The starting design is a 63-residue minibinder that lays two helices against a mostly helical face of a HEPN domain protein from the TACK group.

Target: MMEVKALLKEASDLKTRGSYAESFAILRRVLQLSFKLILSRLGIDAPYDSTLSLYHLIPIGLRPPIGERELEDFESKYMLSLSSGPLDPRSLEAGFEIAERVIHWAESIIKNKMESLEPQGFGGL

Starting design: PSAIEIAKAPRRKLLREYIKIAIELIKYYAKKKKAGEMSETDKDIFQFLLEFLAYQLQKLAEV

This is the structural model for those sequences.
Amino acid sequence: MMEVKALLKEASDLKTRGSYAESFAILRRVLQLSFKLILSRLGIDAPYDSTLSLYHLIPIGLRPPIGERELEDFESKYMLSLSSGPLDPRSLEAGFEIAERVIHWAESIIKNKMESLEPQGFGGL
Amino acid sequence: PSAIEIAKAPRRKLLREYIKIAIELIKYYAKKKKAGEMSETDKDIFQFLLEFLAYQLQKLAEV
């Protein structure tokens, strides 16, 4: 999680400097690494690069609090940024909101795994 | 014909436009691959585009 949070800070610095497309690309990497981290902890080897593909590998009951349509829009904006000129700043802001939700989600799953690894007393002793 | 019926068409039109753009990008990266000029970043982008295209084609078939 420390590496993913460092990337979010890097994306924020790039946004401040006006490097919007580069910032957005880092946000996509935040999602990708977060999904791959969780999938890896589930024993799933995820060879995909697309965050949509990774998202669909996550069991339905464990998925992050983002909609499939919302993630599709994020991926579409990334694709457009590869083809056309400047990224819409509102698209970048939406990307940060999604990335923050994904980070909090991943941290919550890691916390639950840490708690399940702790010895539990019989009946909560 | 109502404005409501016209408003339902934009999603199919949007998906077709995204598919068109993705195909043009895939052609660009395929030329780089054939020329042996792909960076590691280019390989990641190419894989993303192939996965994105497959996803959007499936969604278009559902709509």
């Amino acid at each position: 999680m420390m590496e993913v949070k460092a990337l979010l800070k890097e994306a924020s610095d790039l946004k401040t400097r006006g490097s919007y497309a580069e910032s957005f690309a880092i946000l996509r990497r935040v999602l990708q690494l977060s999904f791959k981290l969780i999938l890896s902890r589930l024993g799933i080897d995820a060879p995909y690069d697309s965050t949509l593909s990774l998202y669909h590998l996550i069991p339905i009951g464990l998925r992050p609090p983002i909609g499939e349509r919302e993630l599709e829009d994020f991926e579409s904006k990334y694709m457009l940024s590869l083809s056309s000129g400047p990224l819409d700043p509102r698209s970048l802001e939406a990307g940060f909101e999604i990335a923050e939700r994904v980070i909090h989600w991943a941290e919550s799953i890691i916390k639950n795994k840490m708690e399940s690894l702790e010895p539990q007393g019989f009946g909560g002793l | 014909p109502s404005a409501i019926e016209i408003a339902k068409a934009p999603r199919r039109k949007l998906l077709r436009e995204y598919i068109k753009i993705a195909i043009e990008l895939i052609k660009y990266y395929a030329k780089k691959k054939k020329a042996g000029e792909m960076s590691e970043t280019d390989k990641d982008i190419f894989q993303f585009l192939l996965e994105f295209l497959a996803y959007q084609l499936q969604k278009l078939a559902e709509v």

The binder's Tyr18, Ile21, Leu25, Phe48 and Phe52 surround target Met79, while its Arg11, Tyr55, Gln56 and Lys59 make polar contacts with target Glu68 and Glu72. All structures and binding outcomes here are computed, not measured. Each candidate makes substitutions in the running best binder, initially the starting design, and is compared with it.

Phe48, in the binder's second helix, packs against target Glu75, Tyr78, Met79 and Leu82. After changing phenylalanine 48 to glutamate, how well does the binder bind?

Result: Probably far less well, with no reliable pose predicted. Glutamate likely suits this site poorly, putting a negative charge on a greasy surface beside target Glu75.

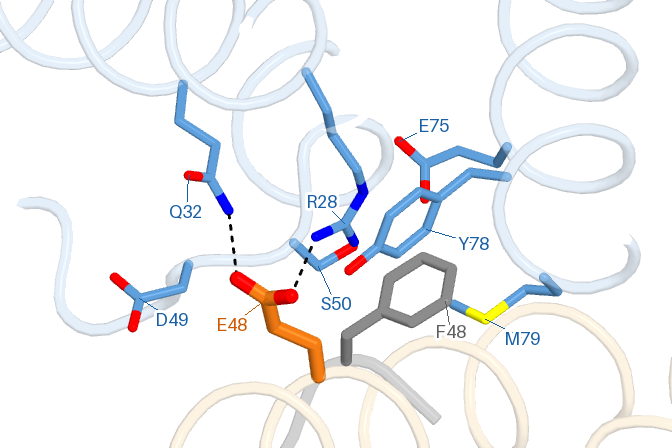
Phenylalanine 48 to glutamate near target Glu75, Tyr78 and Met79, with the old side chain gray, the new one orange and target residues blue. In every panel, a dashed line is a polar contact in that particular model; only those that persist from model to model count as bonds in the text.

Binder Glu51 hydrogen-bonds to the backbone of target Ser50. Which label fits phenylalanine 48 to tryptophan plus glutamate 51 to methionine: beneficial, detrimental or neutral?

Result: Predicted to be strongly detrimental. The placement becomes uncertain. Methionine cannot replace that hydrogen bond, though this pair alone cannot assign blame.

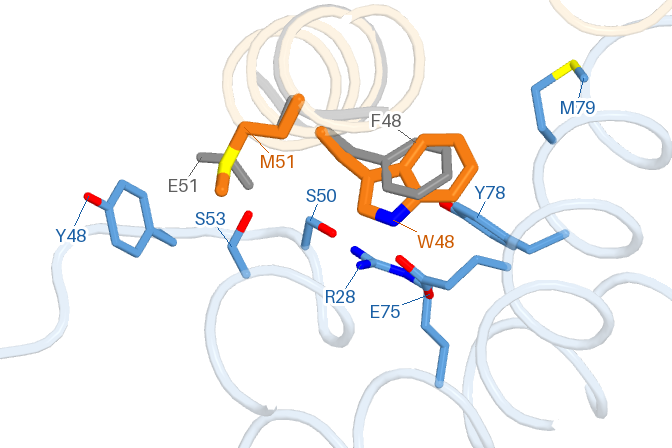
Phenylalanine 48 to tryptophan and glutamate 51 to methionine, overlaid on the earlier pose near target Ser50 and Tyr78.

Tyr18, in the first helix, rests on target Ser76, Met79 and Leu80. With tyrosine 18 to methionine and phenylalanine 48 to leucine, does binding go down?

Result: Yes, predicted binding drops sharply. No clear pose emerges, perhaps because two rings flanking target Met79 go at once.

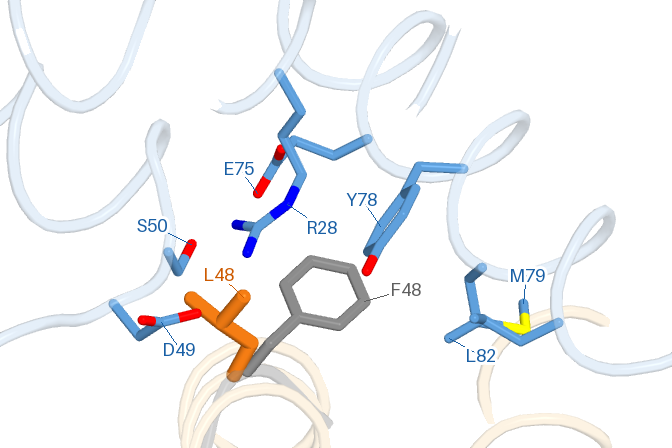
Phenylalanine 48 to leucine, overlaid on the earlier pose near target Tyr78, Met79 and Leu82.

Binder Leu25 contacts target Met79, Leu82 and Ser83, and binder Phe52 covers target Glu75, Ser76 and Met79. How does the binder fare with leucine 25 to phenylalanine, glutamate 51 to proline and phenylalanine 52 to tryptophan?

Result: Probably far worse, without a dependable pose. Proline may distort the second helix, and the larger rings may crowd the interface.

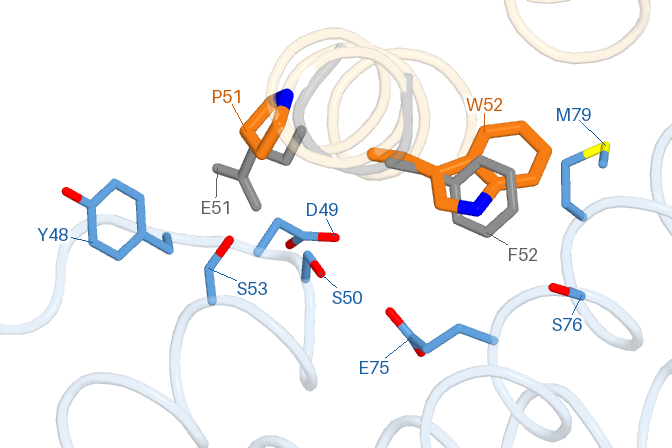
Phenylalanine 52 to tryptophan and glutamate 51 to proline, overlaid on the earlier pose near target Ser50 and Met79.

Binder Leu15 grazes target Glu72, and binder Leu49 grazes target Met79 and Leu82. Are leucine 15 to isoleucine, tyrosine 18 to glutamate and leucine 49 to isoleucine together beneficial, detrimental or neutral?

Result: Heavily detrimental in the prediction, which settles on no pose. Glutamate near an already acidic target surface is a plausible cause, but is not tested alone.

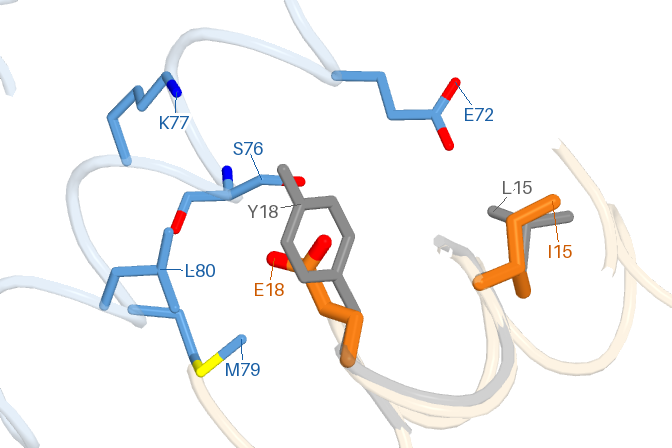
Tyrosine 18 to glutamate and leucine 15 to isoleucine, overlaid on the earlier pose near target Glu72 and Ser76.

Binder Leu25 and Phe52 both touch target Met79. Does binding fall with leucine 25 to phenylalanine and phenylalanine 52 to alanine?

Result: Yes, it is expected to fall steeply. The pose is unresolved. Alanine probably leaves a hollow that a ring on the other helix cannot fill.

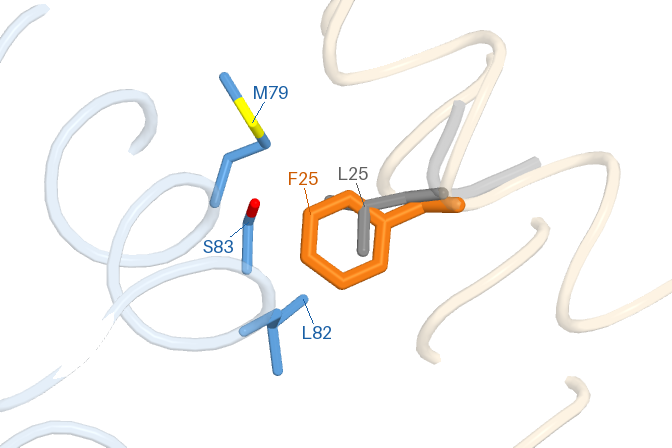
Leucine 25 to phenylalanine, overlaid on the earlier pose near target Met79, Leu82 and Ser83.

Binder Arg11 forms a salt bridge with target Glu72 and lies against the like-charged target Arg69. How well does the binder bind after arginine 11 to aspartate and, at the interface margin, leucine 49 to isoleucine?

Result: Probably much less well, with no trustworthy placement. The charge reversal may turn attraction to target Glu72 into repulsion, although isoleucine could also contribute.

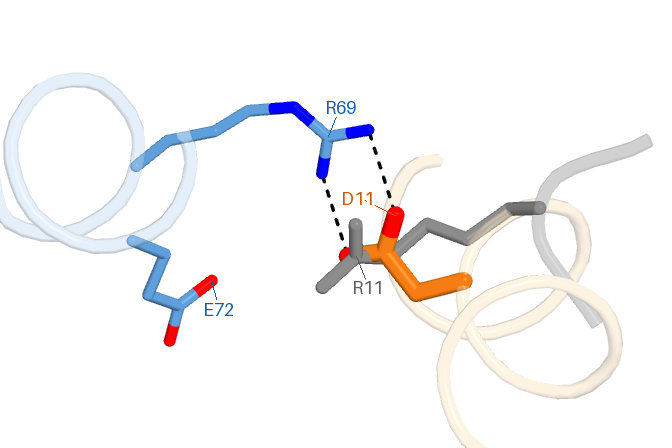
Arginine 11 to aspartate near target Arg69 and Glu72.

Binder Arg11 and Tyr18 meet target Glu72 and Ser76, respectively. Is arginine 11 to tyrosine with tyrosine 18 to phenylalanine beneficial, detrimental or neutral?

Result: Computed to be very detrimental. No convincing complex forms. Losing the salt bridge may matter, but so may losing the hydroxyl.

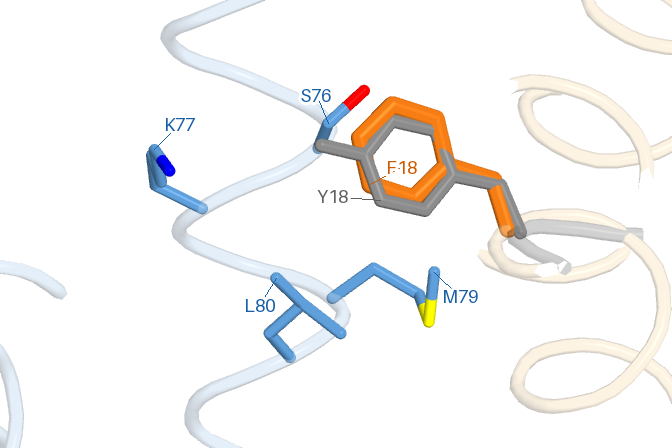
Tyrosine 18 to phenylalanine, overlaid on the earlier pose near target Ser76, Met79 and Leu80.

Binder Phe48 lies against target Glu75, Tyr78, Met79 and Leu82. With phenylalanine 48 to tryptophan alone, does binding go down?

Result: No, predicted binding goes up, and this becomes the running best. Trp48 gives up target Leu82 but reaches target Arg28, Asp49 and Ser50 and hydrogen-bonds to target Glu75, while binder Leu25 slips off target Met79. The broader ring and its NH group likely explain the gain. This also implicates Met51 in the earlier tryptophan candidate's decline.

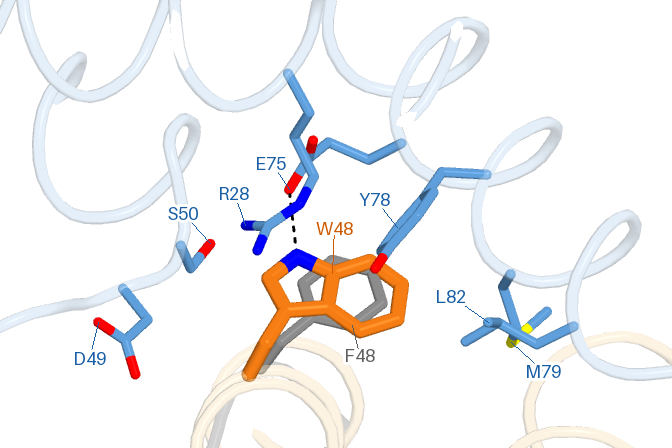
Phenylalanine 48 to tryptophan near target Arg28, Asp49, Glu75 and Tyr78.

Binder Phe52 now also touches target Leu52, and binder Tyr18 still rests on target Met79. How does the binder fare after tyrosine 18 to phenylalanine and phenylalanine 52 to valine?

Result: Probably far worse, with its position undetermined. Valine is short and a poor helix former, so it may not replace the ring's packing.

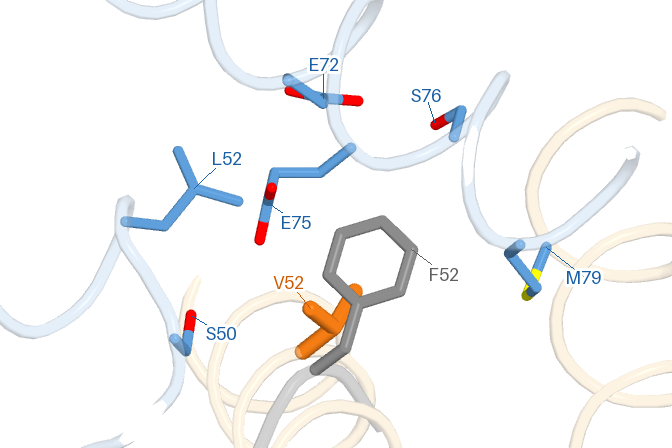
Phenylalanine 52 to valine, overlaid on the earlier pose near target Leu52, Glu75 and Met79.

Binder Leu25 touches target Leu82 and Ser83, binder Asp44 sits near target Asp49, and binder Leu49 skims target Met79. Are leucine 25 to tyrosine, aspartate 44 to histidine and leucine 49 to arginine together beneficial, detrimental or neutral?

Result: Predicted to be severely detrimental, leaving no credible pose. Bulk and charge beside the hydrophobic patch may outweigh any relief from separating the aspartates.

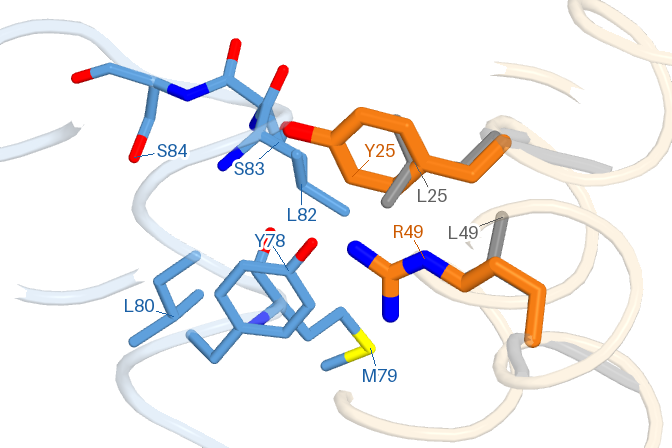
Leucine 25 to tyrosine and leucine 49 to arginine, overlaid on the earlier pose near target Met79 and Leu82.

Binder Ile45 packs against target Leu82, and binder Arg11 still pairs with target Glu72. Do arginine 11 to lysine and isoleucine 45 to phenylalanine lower binding?

Result: Yes, modelled binding falls a long way and the pose is uncertain. Lysine keeps the charge, so arginine's shape may matter, or the new ring may not fit.

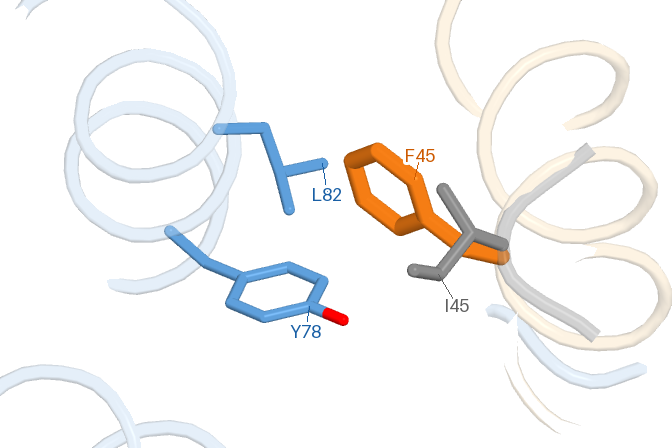
Isoleucine 45 to phenylalanine, overlaid on the earlier pose near target Tyr78 and Leu82.

Binder Tyr18 contacts target Ser76, Met79 and Leu80, while binder Gln56 now only brushes target Met79. How well does the binder bind after tyrosine 18 to arginine and glutamine 56 to leucine?

Result: Probably better, making this the running best. Arg18 forms salt bridges with target Glu72 and Asp73, hydrogen-bonds to target Ser76 and still touches target Met79, which binder Leu25 regains. Leu56 makes no lasting contact. Charge pairing is the likely benefit, though neither substitution is isolated.

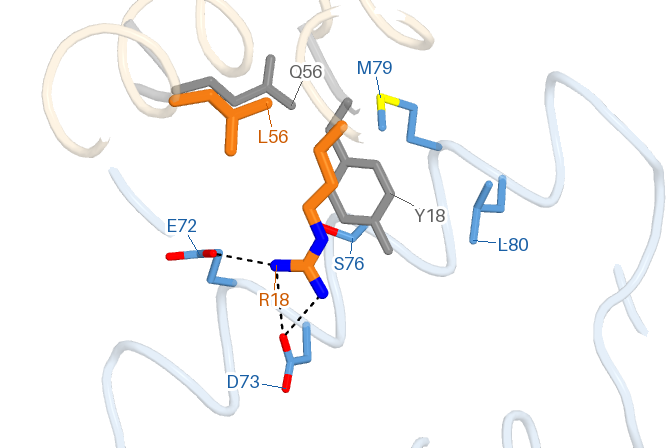
Tyrosine 18 to arginine and glutamine 56 to leucine near target Glu72, Asp73 and Ser76.

Binder Trp48 hydrogen-bonds to target Glu75, while binder Leu56 and Gln58 have no stable partners. Are tryptophan 48 to phenylalanine, leucine 56 to asparagine and glutamine 58 to lysine together beneficial, detrimental or neutral?

Result: Strongly detrimental by prediction, with no secure placement. The contacts do not settle why, though asparagine may weaken the helix.

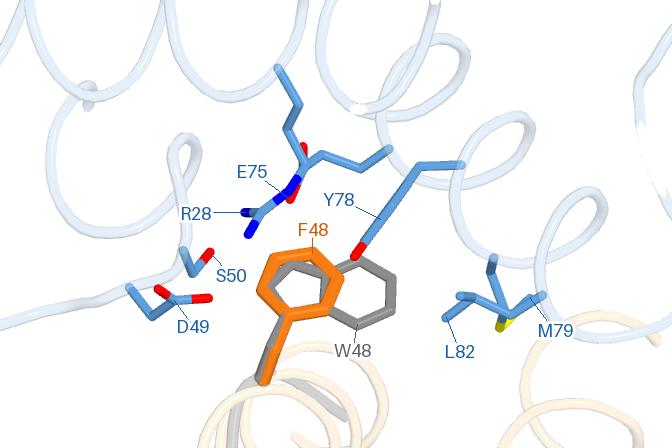
Tryptophan 48 to phenylalanine, overlaid on the earlier pose near target Arg28, Glu75 and Tyr78.

Binder Leu25 and Phe52 again share target Met79. With leucine 25 to phenylalanine and phenylalanine 52 to methionine, does binding go down?

Result: Yes, a large drop is predicted, and no pose stands out. Both replacements are hydrophobic, which suggests that shape matters here too.

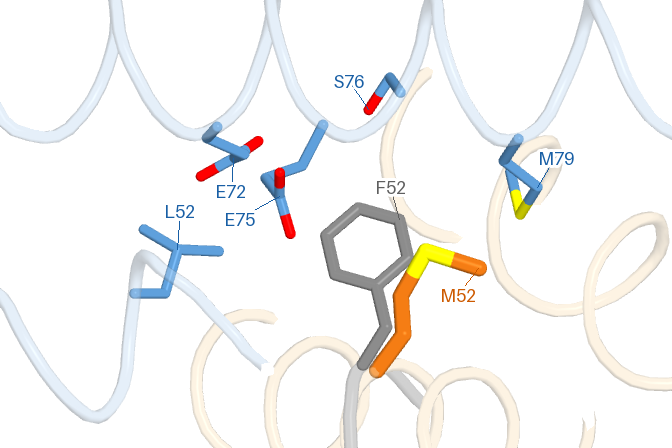
Phenylalanine 52 to methionine, overlaid on the earlier pose near target Leu52, Ser76 and Met79.

Binder Ile21 and Leu25 lean on target Met79, and binder Glu51 holds the backbone of target Ser50. How does the binder fare with isoleucine 21 to lysine, leucine 25 to lysine and glutamate 51 to lysine?

Result: Probably far worse, lacking a reliable pose. Two charges would land on a nonpolar patch, and the third lysine cannot accept a hydrogen bond.

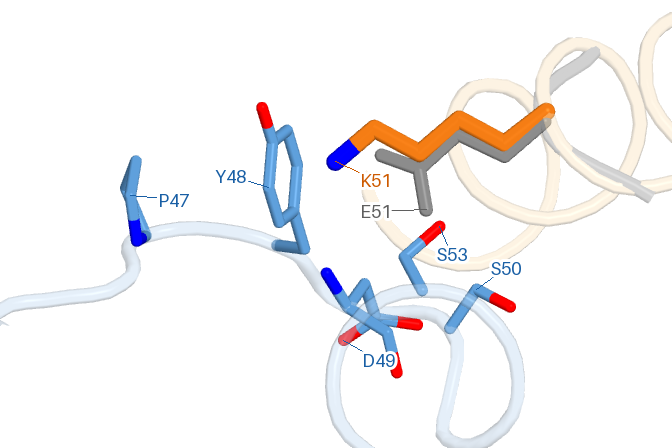
Glutamate 51 to lysine, overlaid on the earlier pose near target Asp49 and Ser50.

Binder Arg11 pairs with target Glu72, and binder Phe52 lies against target Glu75 and Met79. Is arginine 11 to histidine with phenylalanine 52 to aspartate beneficial, detrimental or neutral?

Result: Expected to be highly detrimental, with the placement unclear. Histidine probably loses the salt bridge, while aspartate would bury an acid beside another.

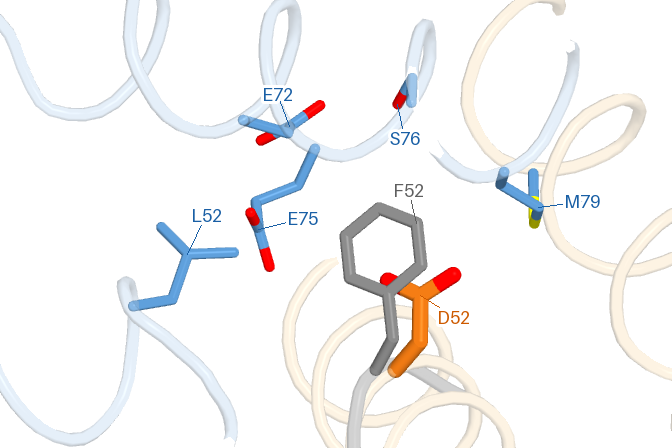
Phenylalanine 52 to aspartate, overlaid on the earlier pose near target Glu72, Glu75 and Met79.

Binder Pro10 and Glu24, in the first helix, make no lasting target contact, while binder Trp48 spans target Arg28, Asp49, Ser50, Glu75, Tyr78 and Met79. Does binding fall with proline 10 to lysine, glutamate 24 to lysine and tryptophan 48 to phenylalanine?

Result: No, predicted binding rises greatly, giving a new running best. Phe48 keeps target Arg28 and recovers target Leu82, but loses the hydrogen bond and target Asp49 and Ser50. Binder Ile21 gains target Leu80 and binder Phe52 gains target Glu72, while binder Leu25 and Glu51 release target Ser83 and Ser50, respectively. Neither lysine touches the target steadily. Added positive charge or altered helix stability might help, but no one substitution can be credited.

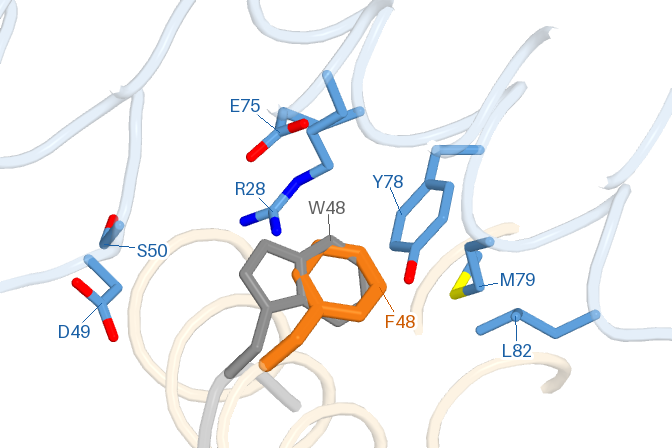
Tryptophan 48 to phenylalanine near target Arg28, Tyr78, Met79 and Leu82.

Binder Arg18 bridges target Glu72 and Asp73, and binder Leu56 grazes target Glu72. How well does the binder bind after arginine 18 to tyrosine and leucine 56 to glutamine?

Result: Probably far less well. Tyr18 packs against target Ser76, Met79 and Leu80, and Gln56 brushes target Met79. Binder Phe52 loses target Glu72, and binder Asp44 approaches the like-charged target Asp49. The lost salt bridges likely outweigh small packing gains elsewhere, though both positions again change together.

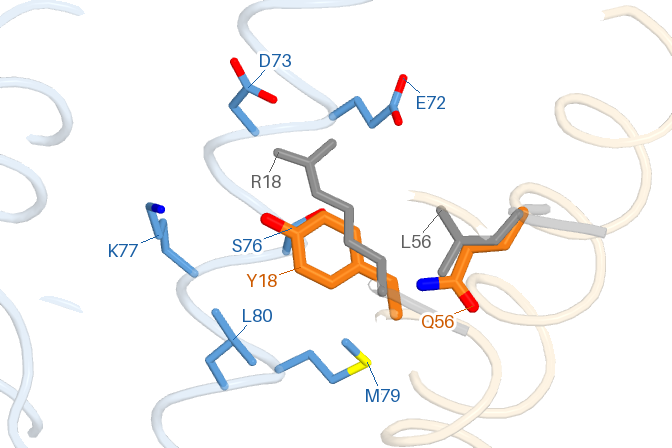
Arginine 18 to tyrosine and leucine 56 to glutamine near target Glu72, Asp73 and Ser76.

The best design overall carries Lys10, Arg18, Lys24 and Leu56, with Phe48 restored. It has a confidently modelled interface and is predicted to bind far better than the start.

Final design: PSAIEIAKAKRRKLLRERIKIAIKLIKYYAKKKKAGEMSETDKDIFQFLLEFLAYLLQKLAEV

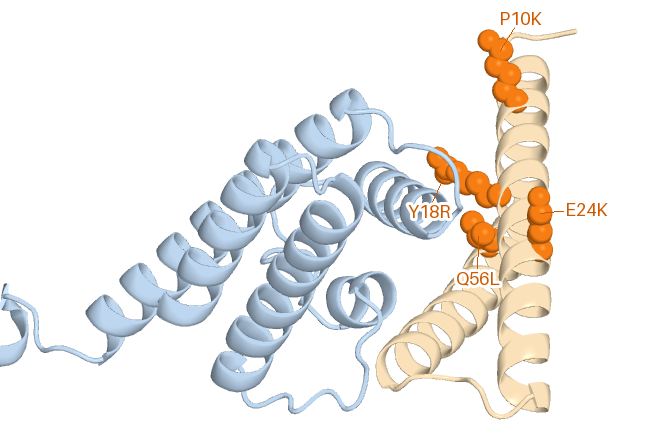
The final complex, with the target pale blue, the binder pale orange and side chains that differ from the start as orange spheres.

The predictions favor a hydrophobic core around target Met79 and Leu82, built from aliphatic binder residues at 21, 25, 45 and 49, phenylalanine at 52, and an aromatic ring at 48, where the better choice between phenylalanine and tryptophan may depend on the surrounding sequence. Beside that core, they favor binder Arg11 and Arg18 facing target Glu72 and Asp73, with binder Tyr55 and Lys59 engaging target Glu68.

They disfavor glutamate at binder position 48 and, less conclusively because the substitutions come in groups, acids at 11, 18 or 52, charges in the core, rings at 25 or 45, and replacing Phe52 or Arg11. Keeping binder Glu51 also looks prudent, although its contact with the target is absent from the final model.